A protein strand with an exposed edge carries a row of backbone groups that need hydrogen-bonding partners, and a binder can supply them by laying its own strands alongside. The difficulty is that backbone pairing alone says little about which side chains belong between the strands. The target here, a PLAT domain-containing protein from Ignavibacteriota, poses that problem in a demanding form: its site mixes glycine-rich strands, which offer almost no side chain to grip, with aromatic residues, acidic residues and arginines. The binder is a minibinder of 65 residues. Its structures and the outcomes of its mutations are all computed, not measured, and experiments might tell a different story.

Target sequence: MSSFGERVQLFWGSIDGSDGTGGSARETDGFLTVTLSGKDESWTYATAKITSSERGGSEVLGQLTWAYSAQQNFMKHISLTVPVKRGESFHVDWSDKREAKWITARLLWTPLLP

Starting binder sequence: GYKRVLIEVKEDDGTVREKDVQISDSLDIVSVSISPSGDNKILKITTSDGFEIFFKGLDFKVELQ

Structure prediction before any mutation:
């Protein structure tokens, strides 16, 4: 019987000045949740791309695009959860950033224990 | 709880910006390294889970809390 393990925050912070995060192969199956949160201080835009080590490091597990065109707005959140296999590693990379100081990323790992 | 890593990043326009990164208390920071990358440097923070966090800038000041 499988069960969820303790959730781990791998990263929380502004994506400004950072190109991404990633690392070692996962010790268990689990789920990665990526959340981008933004504030309407200016036009904001960013793409977050989740890739895995499969197929030579080119397997895209998911992608989020924060696109914002209004001048004044409330804090908004978008998120995506992808399964990740034991033995697989992943990267989350940010690209095409505009006004990224207003965009915060949160990466949560939820292990699935055997 | 969370551990905080405070990072001052010197940008190429001369401004210094502060970044606040938070990770679970169950993780440890196992290395902090800076390497050259073109006209800038890359700051890499590695956690005990093997996870790597990257910053780009001219210079860095890092405070572990």
């Amino acid at each position: 019987m499988s069960s969820f393990g303790e959730r781990v925050q791998l990263f929380w912070g502004s994506i400004d000045g950072s190109d991404g995060t990633g690392g070692s192969a996962r010790e268990t199956d689990g789920f990665l949740t990526v959340t981008l949160s933004g504030k309407d201080e200016s036009w904001t835009y960013a793409t977050a791309k989740i890739t895995s080590s499969e197929r030579g490091g080119s397997e895209v597990l998911g992608q989020l695009t924060w696109a914002y065109s209004a001048q004044q707005n409330f804090m908004k959140h978008i998120s995506l959860t992808v399964p990740v296999k034991r033995g697989e590693s992943f990267h989350v990379d940010w690209s095409d950033k505009r006004e990224a100081k207003w965009i915060t990323a949160r990466l949560l790992w939820t292990p699935l224990l055997p | 709880g969370y551990k905080r890593v405070l990072i001052e990043v010197k940008e190429d326009d001369g401004t210094v910006r502060e970044k606040d990164v938070q990770i679970s208390d169950s993780l440890d920071i196992v290395s902090v390294s800076i390497s050259p990358s073109g006209d800038n440097k890359i700051l890499k923070i590695t956690t005990s889970d093997g996870f790597e966090i990257f910053f780009k800038g001219l210079d860095f000041k890092v405070e572990l809390q």

In the starting design, two binder strands do most of the work. In strand 2, Gln22 and Ser24 pair through their backbones with the target's Trp12 and Gln9, while Arg17 and Lys19 form salt bridges with the target's Asp16. In strand 5, Gly50, Glu52 and Phe54 pair with the target's Ser24, Gly22 and Gly20, and Phe51 packs against a patch that includes Leu10 and Phe90. This design serves as the baseline.

The first candidate carries E52T. Glu52 of the binder pairs through its backbone with the target's Gly22, and its side chain makes no listed contact. Were the binder to take on E52T, the predicted result would be essentially no change in binding, so the baseline stays. Thr52 keeps the same backbone pairing, which probably explains the small effect: the exchanged side chain had little to lose.

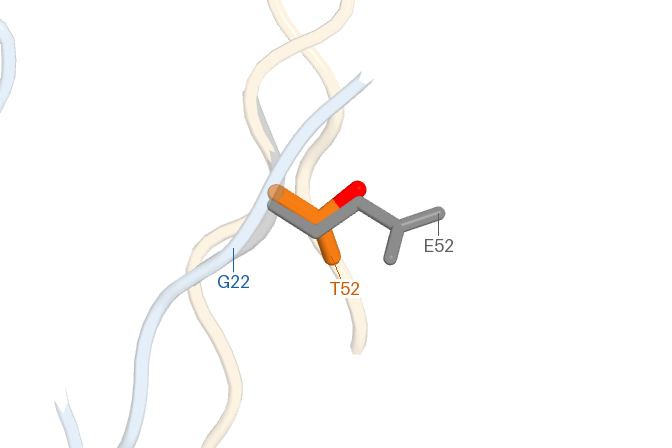
Close-up of E52T beside the target's Gly22, with the old side chain in gray, the new one in orange and the target in blue. Only one of the repeated predictions is pictured each time, with dashes for its possible hydrogen bonds; the discussion ignores those that don't recur across predictions.

The next candidate carries F54T. Phe54, also in strand 5, pairs with the backbone of the target's Gly20 and packs against that residue. Tried in the model, F54T makes predicted binding rise, and it is carried forward into a new baseline. Thr54 now pairs with and packs on Thr21, while elsewhere Glu11 gains a hydrogen bond to Ser18 and Leu27 gives up its contact with Leu10. A likely reason is size: a large aromatic ring finds little to hold on glycine, and a small side chain fits more easily.

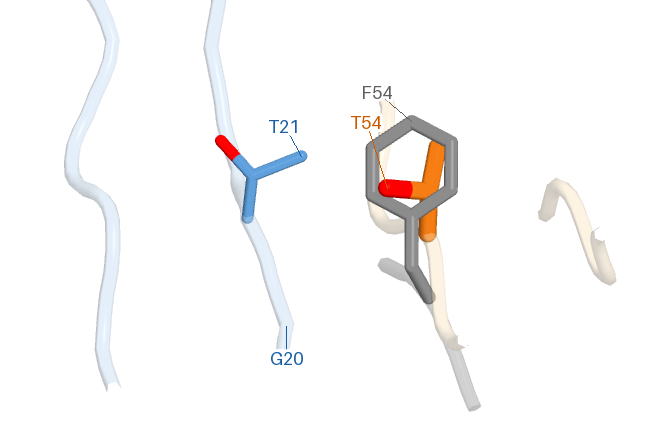
Close-up of F54T beside the target's Gly20 and Thr21.

K19S/L27W/G50H/F55Y changes four positions at once. In the baseline, Lys19 hydrogen-bonds to Ser18 and to the backbone of Asp16, Leu27 packs on Val8, Phe55 packs on Phe11, and Gly50 lies near Gly23 and Ser24 with only slight contact. What this combination produces, where the target is concerned, is much weaker predicted binding, and the baseline stands. The model no longer places the interface with confidence, so no new contacts can be read. Losing the positive charge of Lys19 near an acidic residue may contribute, but the mutations cannot be separated.

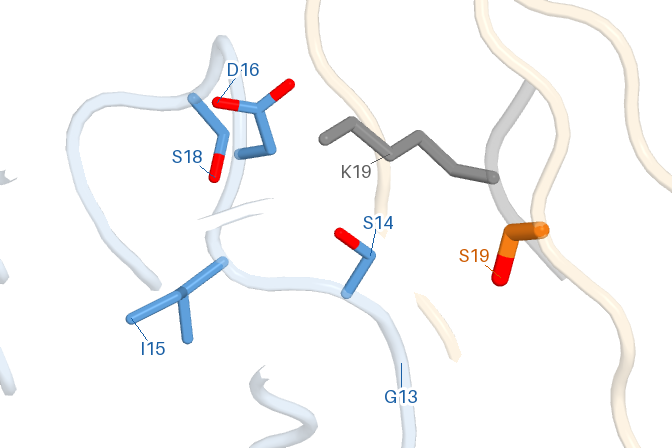
Close-up of K19S, with the target's Gly13, Ser14, Ile15, Asp16 and Ser18.

V21F/I23A/F51H/I53T alters the nonpolar side chains of both strands. Val21 and Ile53 pack on the target's Phe11, Ile23 lies lightly against the same region, and Phe51 covers a patch including Leu10, Phe90 and Leu107. For this variant, we'd expect binding to be far weaker than the baseline's, which is retained. Again the interface cannot be placed reliably. Removing so much nonpolar surface is a plausible cause, though the candidate does not show which mutation matters most.

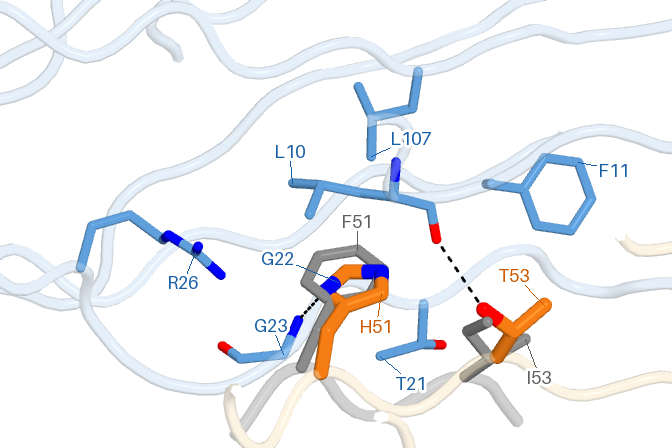
Close-up of F51H and I53T, with target residues including Leu10, Phe11, Gly22 and Leu107.

I53T then appears alone. Ile53 packs on the target's Phe11. The predicted outcome is a loss of binding to the target, and the baseline is unchanged. Thr53 still touches Phe11 and adds Trp94, and Tyr2 gains a hydrogen bond to Arg106, so the contact list does not account for the loss. One inference is that threonine, smaller and more polar than isoleucine, is a poorer partner for an aromatic ring.

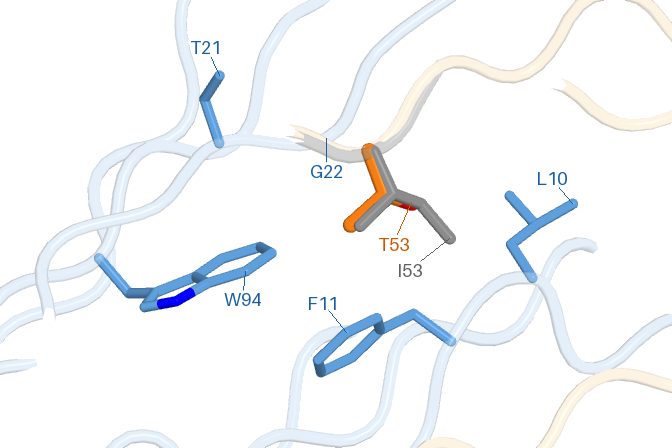
Close-up of I53T, with the target's Leu10, Phe11, Thr21, Gly22 and Trp94.

S24K places a long, charged side chain in strand 2. Ser24 pairs with the target's Gln9 backbone to backbone, and its side chain also hydrogen-bonds to the backbone of Gln9. Were the binder to take on S24K, the predicted result would be a large loss of binding, and the baseline holds. Lys24 forms a salt bridge with Glu6, but both links to Gln9 disappear, along with the salt bridge between Arg17 and Asp16. The new charge pair probably does not repay the lost pairing.

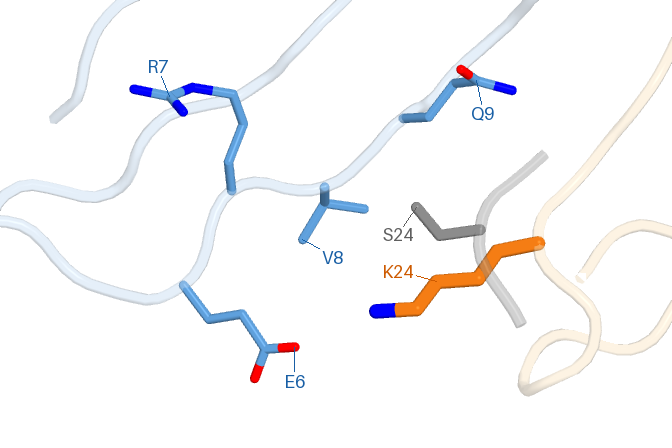
Close-up of S24K, with the target's Glu6, Arg7, Val8 and Gln9.

V21Q/T54Y/F55Y/K56H is another combination. Val21 and Phe55 pack on the target's Phe11, Thr54 pairs with and packs on Thr21, and Lys56 lies close to Asp19. With these mutations tried together, binding to the target drops, per model, and the baseline remains. Yet contacts are plentiful: Gln21 hydrogen-bonds to the backbone of Trp12, Tyr54 packs on Gly20 and Thr21, Tyr55 moves to Ser18, and His56 pairs with Gly17 and hydrogen-bonds to Asp19. The contacts do not explain the drop, and no single mutation can be blamed.

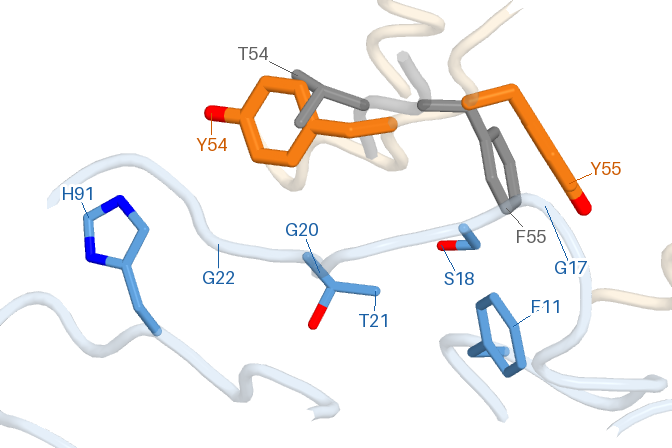
Close-up of T54Y and F55Y, with target residues including Phe11, Ser18, Gly20 and Thr21.

Y2F/K19R/V21L/E52K consists largely of conservative replacements. Tyr2 hydrogen-bonds to and packs on the target's Gln9, Lys19 reaches Ser18 and the backbone of Asp16, Val21 packs on Phe11, and Glu52 pairs with Gly23. What the combination produces, where the target is concerned, is far weaker predicted binding, leaving the baseline in place. The interface is not confidently modelled, so the cause stays open.

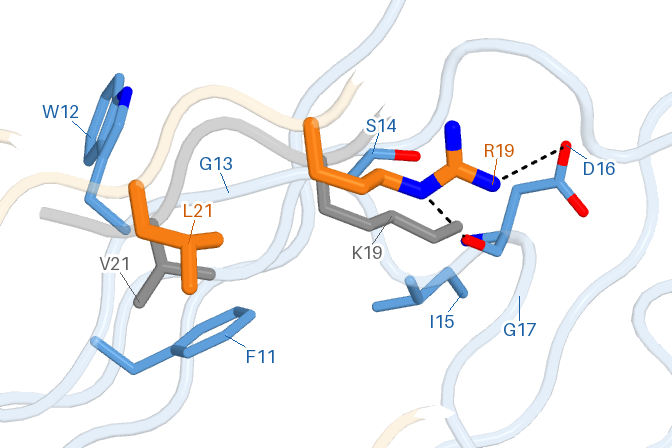
Close-up of K19R and V21L, with target residues including Phe11, Trp12, Ser14 and Asp16.

V21Y tests one of these positions alone. Val21 packs on the target's Phe11. For the V21Y variant, we'd expect binding to be much weaker than the baseline's, which again stays. Tyr21 keeps Phe11, touches Gly13 and Ser14, and hydrogen-bonds to the backbone of Ser14, while Glu11 loses its bond to Ser18. The local contacts look richer, not poorer; the ring may simply be too large for this place between the proteins.

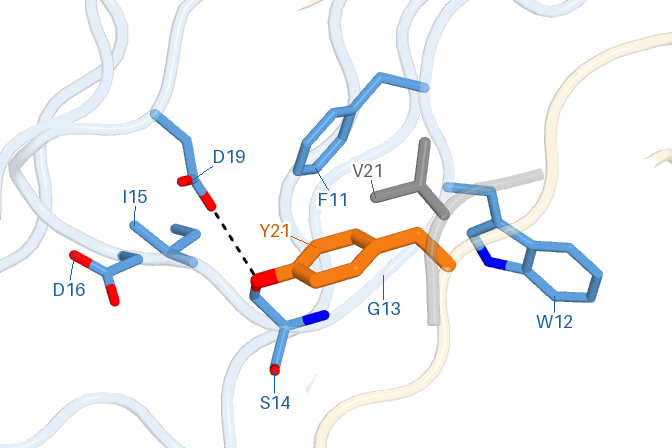
Close-up of V21Y, with target residues including Phe11, Gly13, Ser14 and Asp16.

V9R/E11L/I23Q/S24M spans strands 1 and 2. Val9 lies near the target's Ser18, Glu11 hydrogen-bonds to Ser18, Ile23 makes light contact around Leu10, and Ser24 holds Gln9 through backbone and side chain. The predicted outcome is a large loss of binding, and the baseline persists. No reliable interface remains to inspect. Replacing Ser24 removes a side chain able to hydrogen-bond to Gln9, which may contribute, but the other mutations may matter as much.

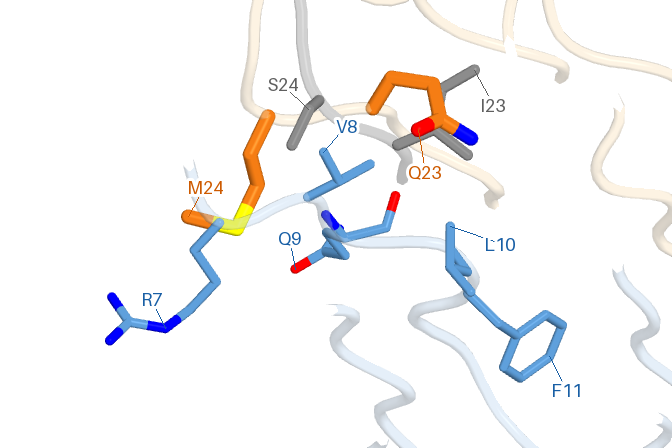
Close-up of S24M and I23Q, with the target's Arg7, Val8, Gln9, Leu10 and Phe11.

E11A/R17S/S24A/E52P trims several side chains. Glu11 hydrogen-bonds to the target's Ser18, Arg17 forms a salt bridge with Asp16, Ser24 holds Gln9, and Glu52 pairs with Gly23. Were the binder to take on all four, the predicted result would be a large loss of binding, so the baseline is kept. The binder shifts on the target. Ala24 retains its backbone pairing with Gln9, but Ala11 and Ser17 make no lasting contact, and Pro52 makes only faint ones. Proline cannot donate a backbone hydrogen bond, one possible reason among several.

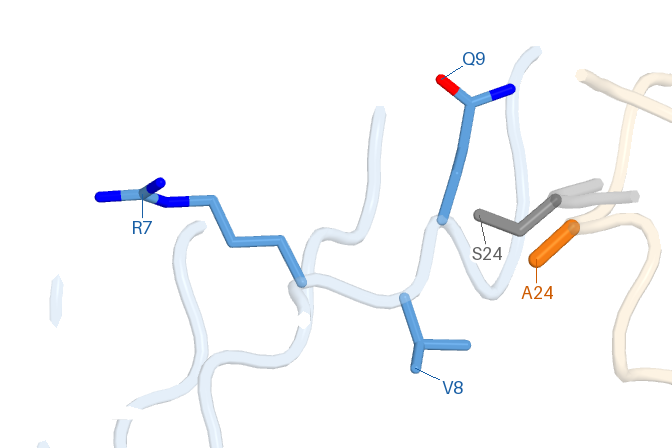
Close-up of S24A, with the target's Arg7, Val8 and Gln9.

E52H returns to the middle of strand 5. Glu52 pairs with the target's Gly23 through its backbone alone. Tried in the model, E52H makes predicted binding rise, and it joins F54T in the new baseline. His52 pairs with and packs on Gly22 and hydrogen-bonds to His91. Tyr2 also gains a bond to Arg106, and Lys19 a salt bridge with Asp19, while Asp49 loses its salt bridge with Arg26. The likely gain is a side chain that now engages the target, which neither glutamate nor threonine did here.

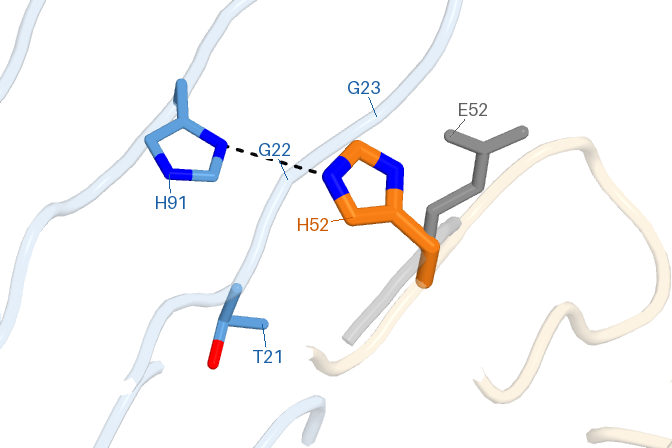
Close-up of E52H, with the target's Thr21, Gly22, Gly23 and His91.

T54E puts an acidic residue at position 54. Thr54 pairs with the backbone of the target's Gly20, and its side chain hydrogen-bonds to that backbone too. What T54E produces, where the target is concerned, is much weaker predicted binding, and the baseline stays. Glu54 pairs with and packs on Thr21 instead, and Tyr2 loses its bond to Gln9. A negative charge close to the target's Asp19 is probably unwelcome.

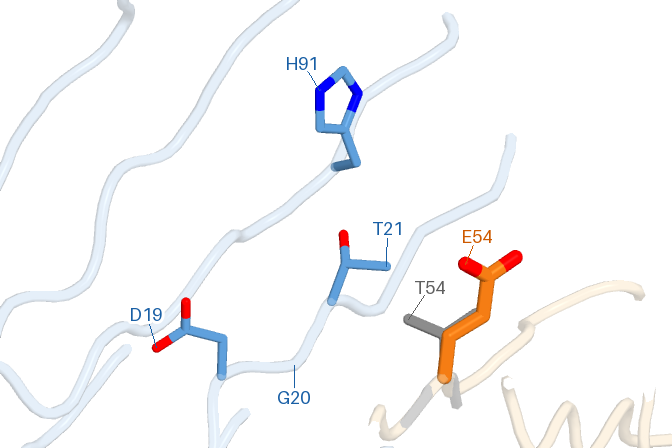
Close-up of T54E, with the target's Asp19, Gly20, Thr21 and His91.

Y2F removes a single hydroxyl group from strand 1. Tyr2 hydrogen-bonds to the target's Gln9 and Arg106 and packs on Gln9. For the Y2F variant, we'd expect binding to be about on par with the baseline's, which is not replaced. Phe2 gives up both hydrogen bonds but keeps its packing on Gln9. The aromatic ring may therefore matter more here than the hydroxyl.

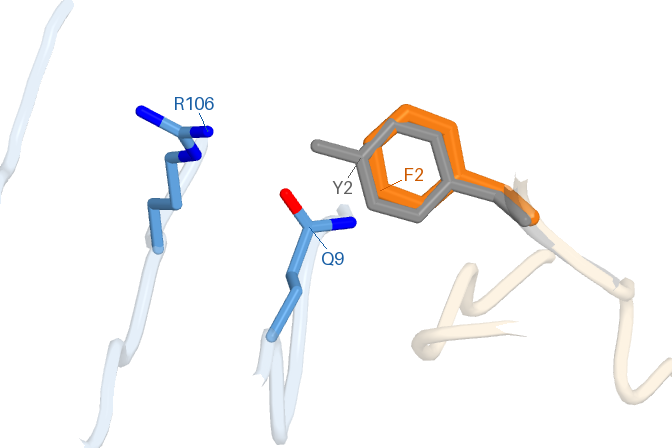
Close-up of Y2F, with the target's Gln9 and Arg106.

K10Y/D39N/D49E/H52Y combines mutations in contact with the target and away from it. Lys10 and Asp39 have no lasting contact, Asp49 hydrogen-bonds through its backbone to Arg26, and His52 pairs with Gly22 and hydrogen-bonds to His91. The predicted outcome is a gain in binding, and all four mutations enter the baseline. Tyr10 and Asn39 still touch nothing on the target, and Glu49 keeps the bond to Arg26. Tyr52 keeps the contacts of His52 and also packs on Gly23 and His91. Its larger ring may help, but the credit cannot be divided.

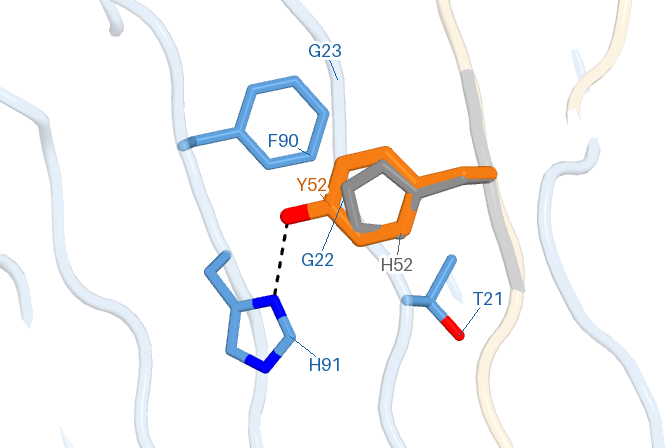
Close-up of H52Y, with the target's Thr21, Gly22, Gly23, Phe90 and His91.

F51W enlarges an aromatic residue. Phe51 packs on the target's Leu10, Arg26, Phe90 and Trp109. Were the binder to take on F51W, the predicted result would be a loss of binding, so the baseline stands. Trp51 keeps all these neighbors and adds Gly23, while Ser24 loses its packing on Val8. The extra bulk may fit poorly in a patch already filled by phenylalanine.

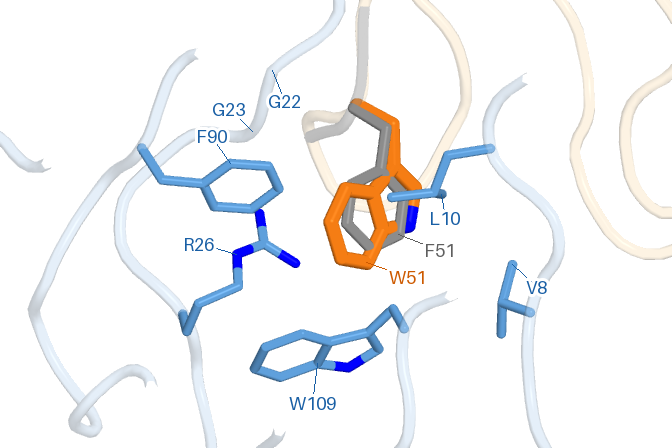
Close-up of F51W, with target residues including Leu10, Arg26, Phe90 and Trp109.

F51L goes the other way at the same position, from the same Phe51 contacts. Tried in the model, F51L makes predicted binding drop sharply, and the baseline is kept. Leu51 still reaches Leu10, Arg26 and Phe90 but no longer Trp109. The smaller, nonaromatic side chain probably fills the patch less well.

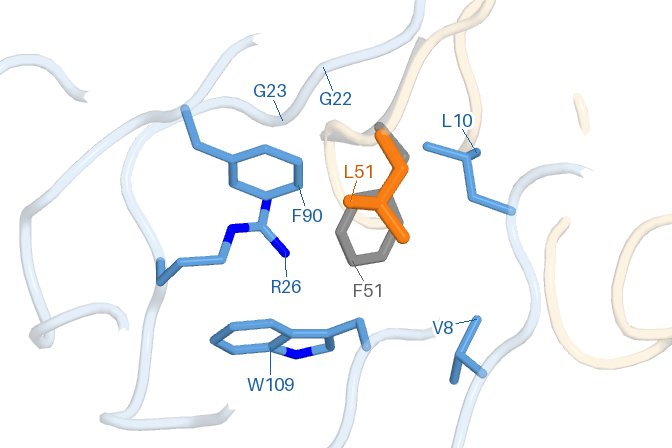
Close-up of F51L, with target residues including Leu10, Arg26, Phe90 and Trp109.

Y52W exchanges one large aromatic residue for another. Tyr52 pairs with the target's Gly22, packs on Gly22, Gly23 and His91, and hydrogen-bonds to His91. What Y52W produces, where the target is concerned, is predicted binding that is nearly unaltered, and the baseline remains. Trp52 loses the hydrogen bond but keeps the packing and extends it to Ser24. The broader ring surface may offset the lost bond.

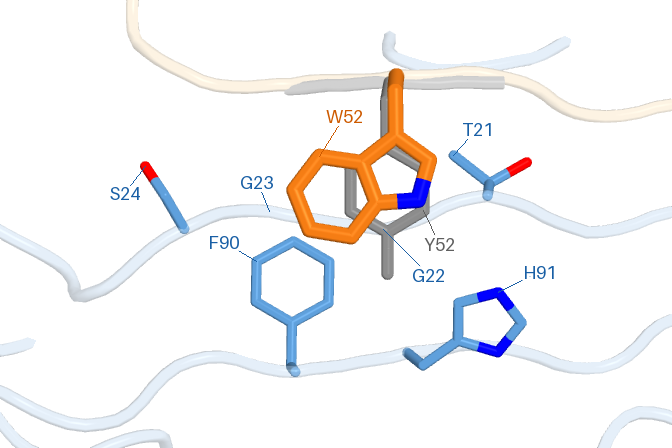
Close-up of Y52W, with target residues including Gly22, Gly23, Ser24 and His91.

L27K concerns a loop at the edge of the interface. Leu27 packs on the target's Val8. For the L27K variant, we'd expect binding to be roughly on par with the baseline's, which is retained. Lys27 still packs on Val8, perhaps through the nonpolar part of its long chain, while Ile53 exchanges Phe11 for Thr21.

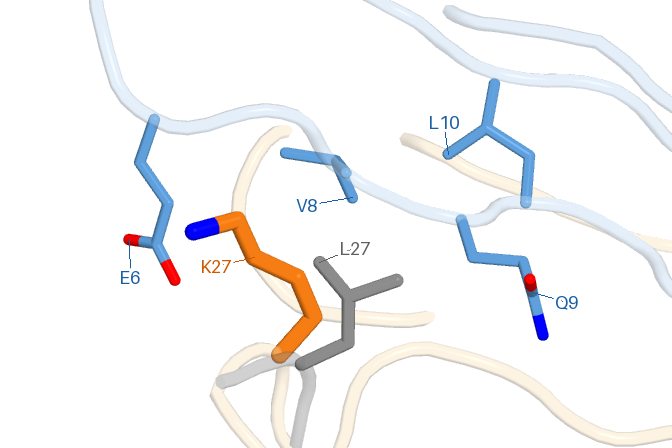
Close-up of L27K, with the target's Glu6, Val8, Gln9 and Leu10.

The overall best is therefore the baseline that combines F54T with K10Y/D39N/D49E/H52Y, position 52 having passed from glutamate through histidine to tyrosine. Its binding is predicted to be far stronger than the starting design's, and its interface is modelled with confidence.

Final binder sequence: GYKRVLIEVYEDDGTVREKDVQISDSLDIVSVSISPSGNNKILKITTSEGFYITFKGLDFKVELQ

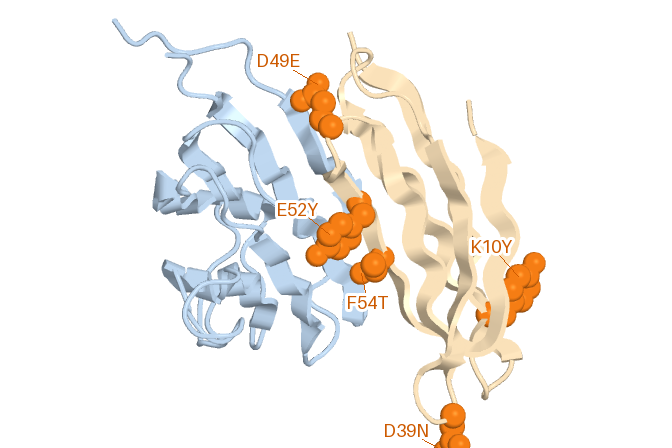
The whole final complex, with the target in pale blue, the binder in pale orange and the side chains that differ from the start as orange spheres.

Taken together, the predictions favor a binder that keeps both strands paired with the target and matches each side chain to its neighbors. Position 51 wants phenylalanine: tryptophan and leucine both weaken the predicted binding. Position 52 favors a ring that can reach His91, with tyrosine and tryptophan nearly equal. Position 54, beside glycine, favors small threonine over phenylalanine and strongly disfavors glutamate. Valine at 21 and isoleucine at 53 suit Phe11 better than the tyrosine and threonine tried there alone. Serine at 24 should stay: lysine is heavily penalized, and alanine and methionine fail only in combinations, so their own effects are unknown. Positions 2 and 27 are more forgiving, accepting phenylalanine and lysine respectively. Basic residues at 17 and 19 make sense opposite Asp16 and Asp19, although no single mutation tests them. What to avoid is bulk or charge forced in between the strands, and the assumption that a longer list of contacts must mean stronger predicted binding.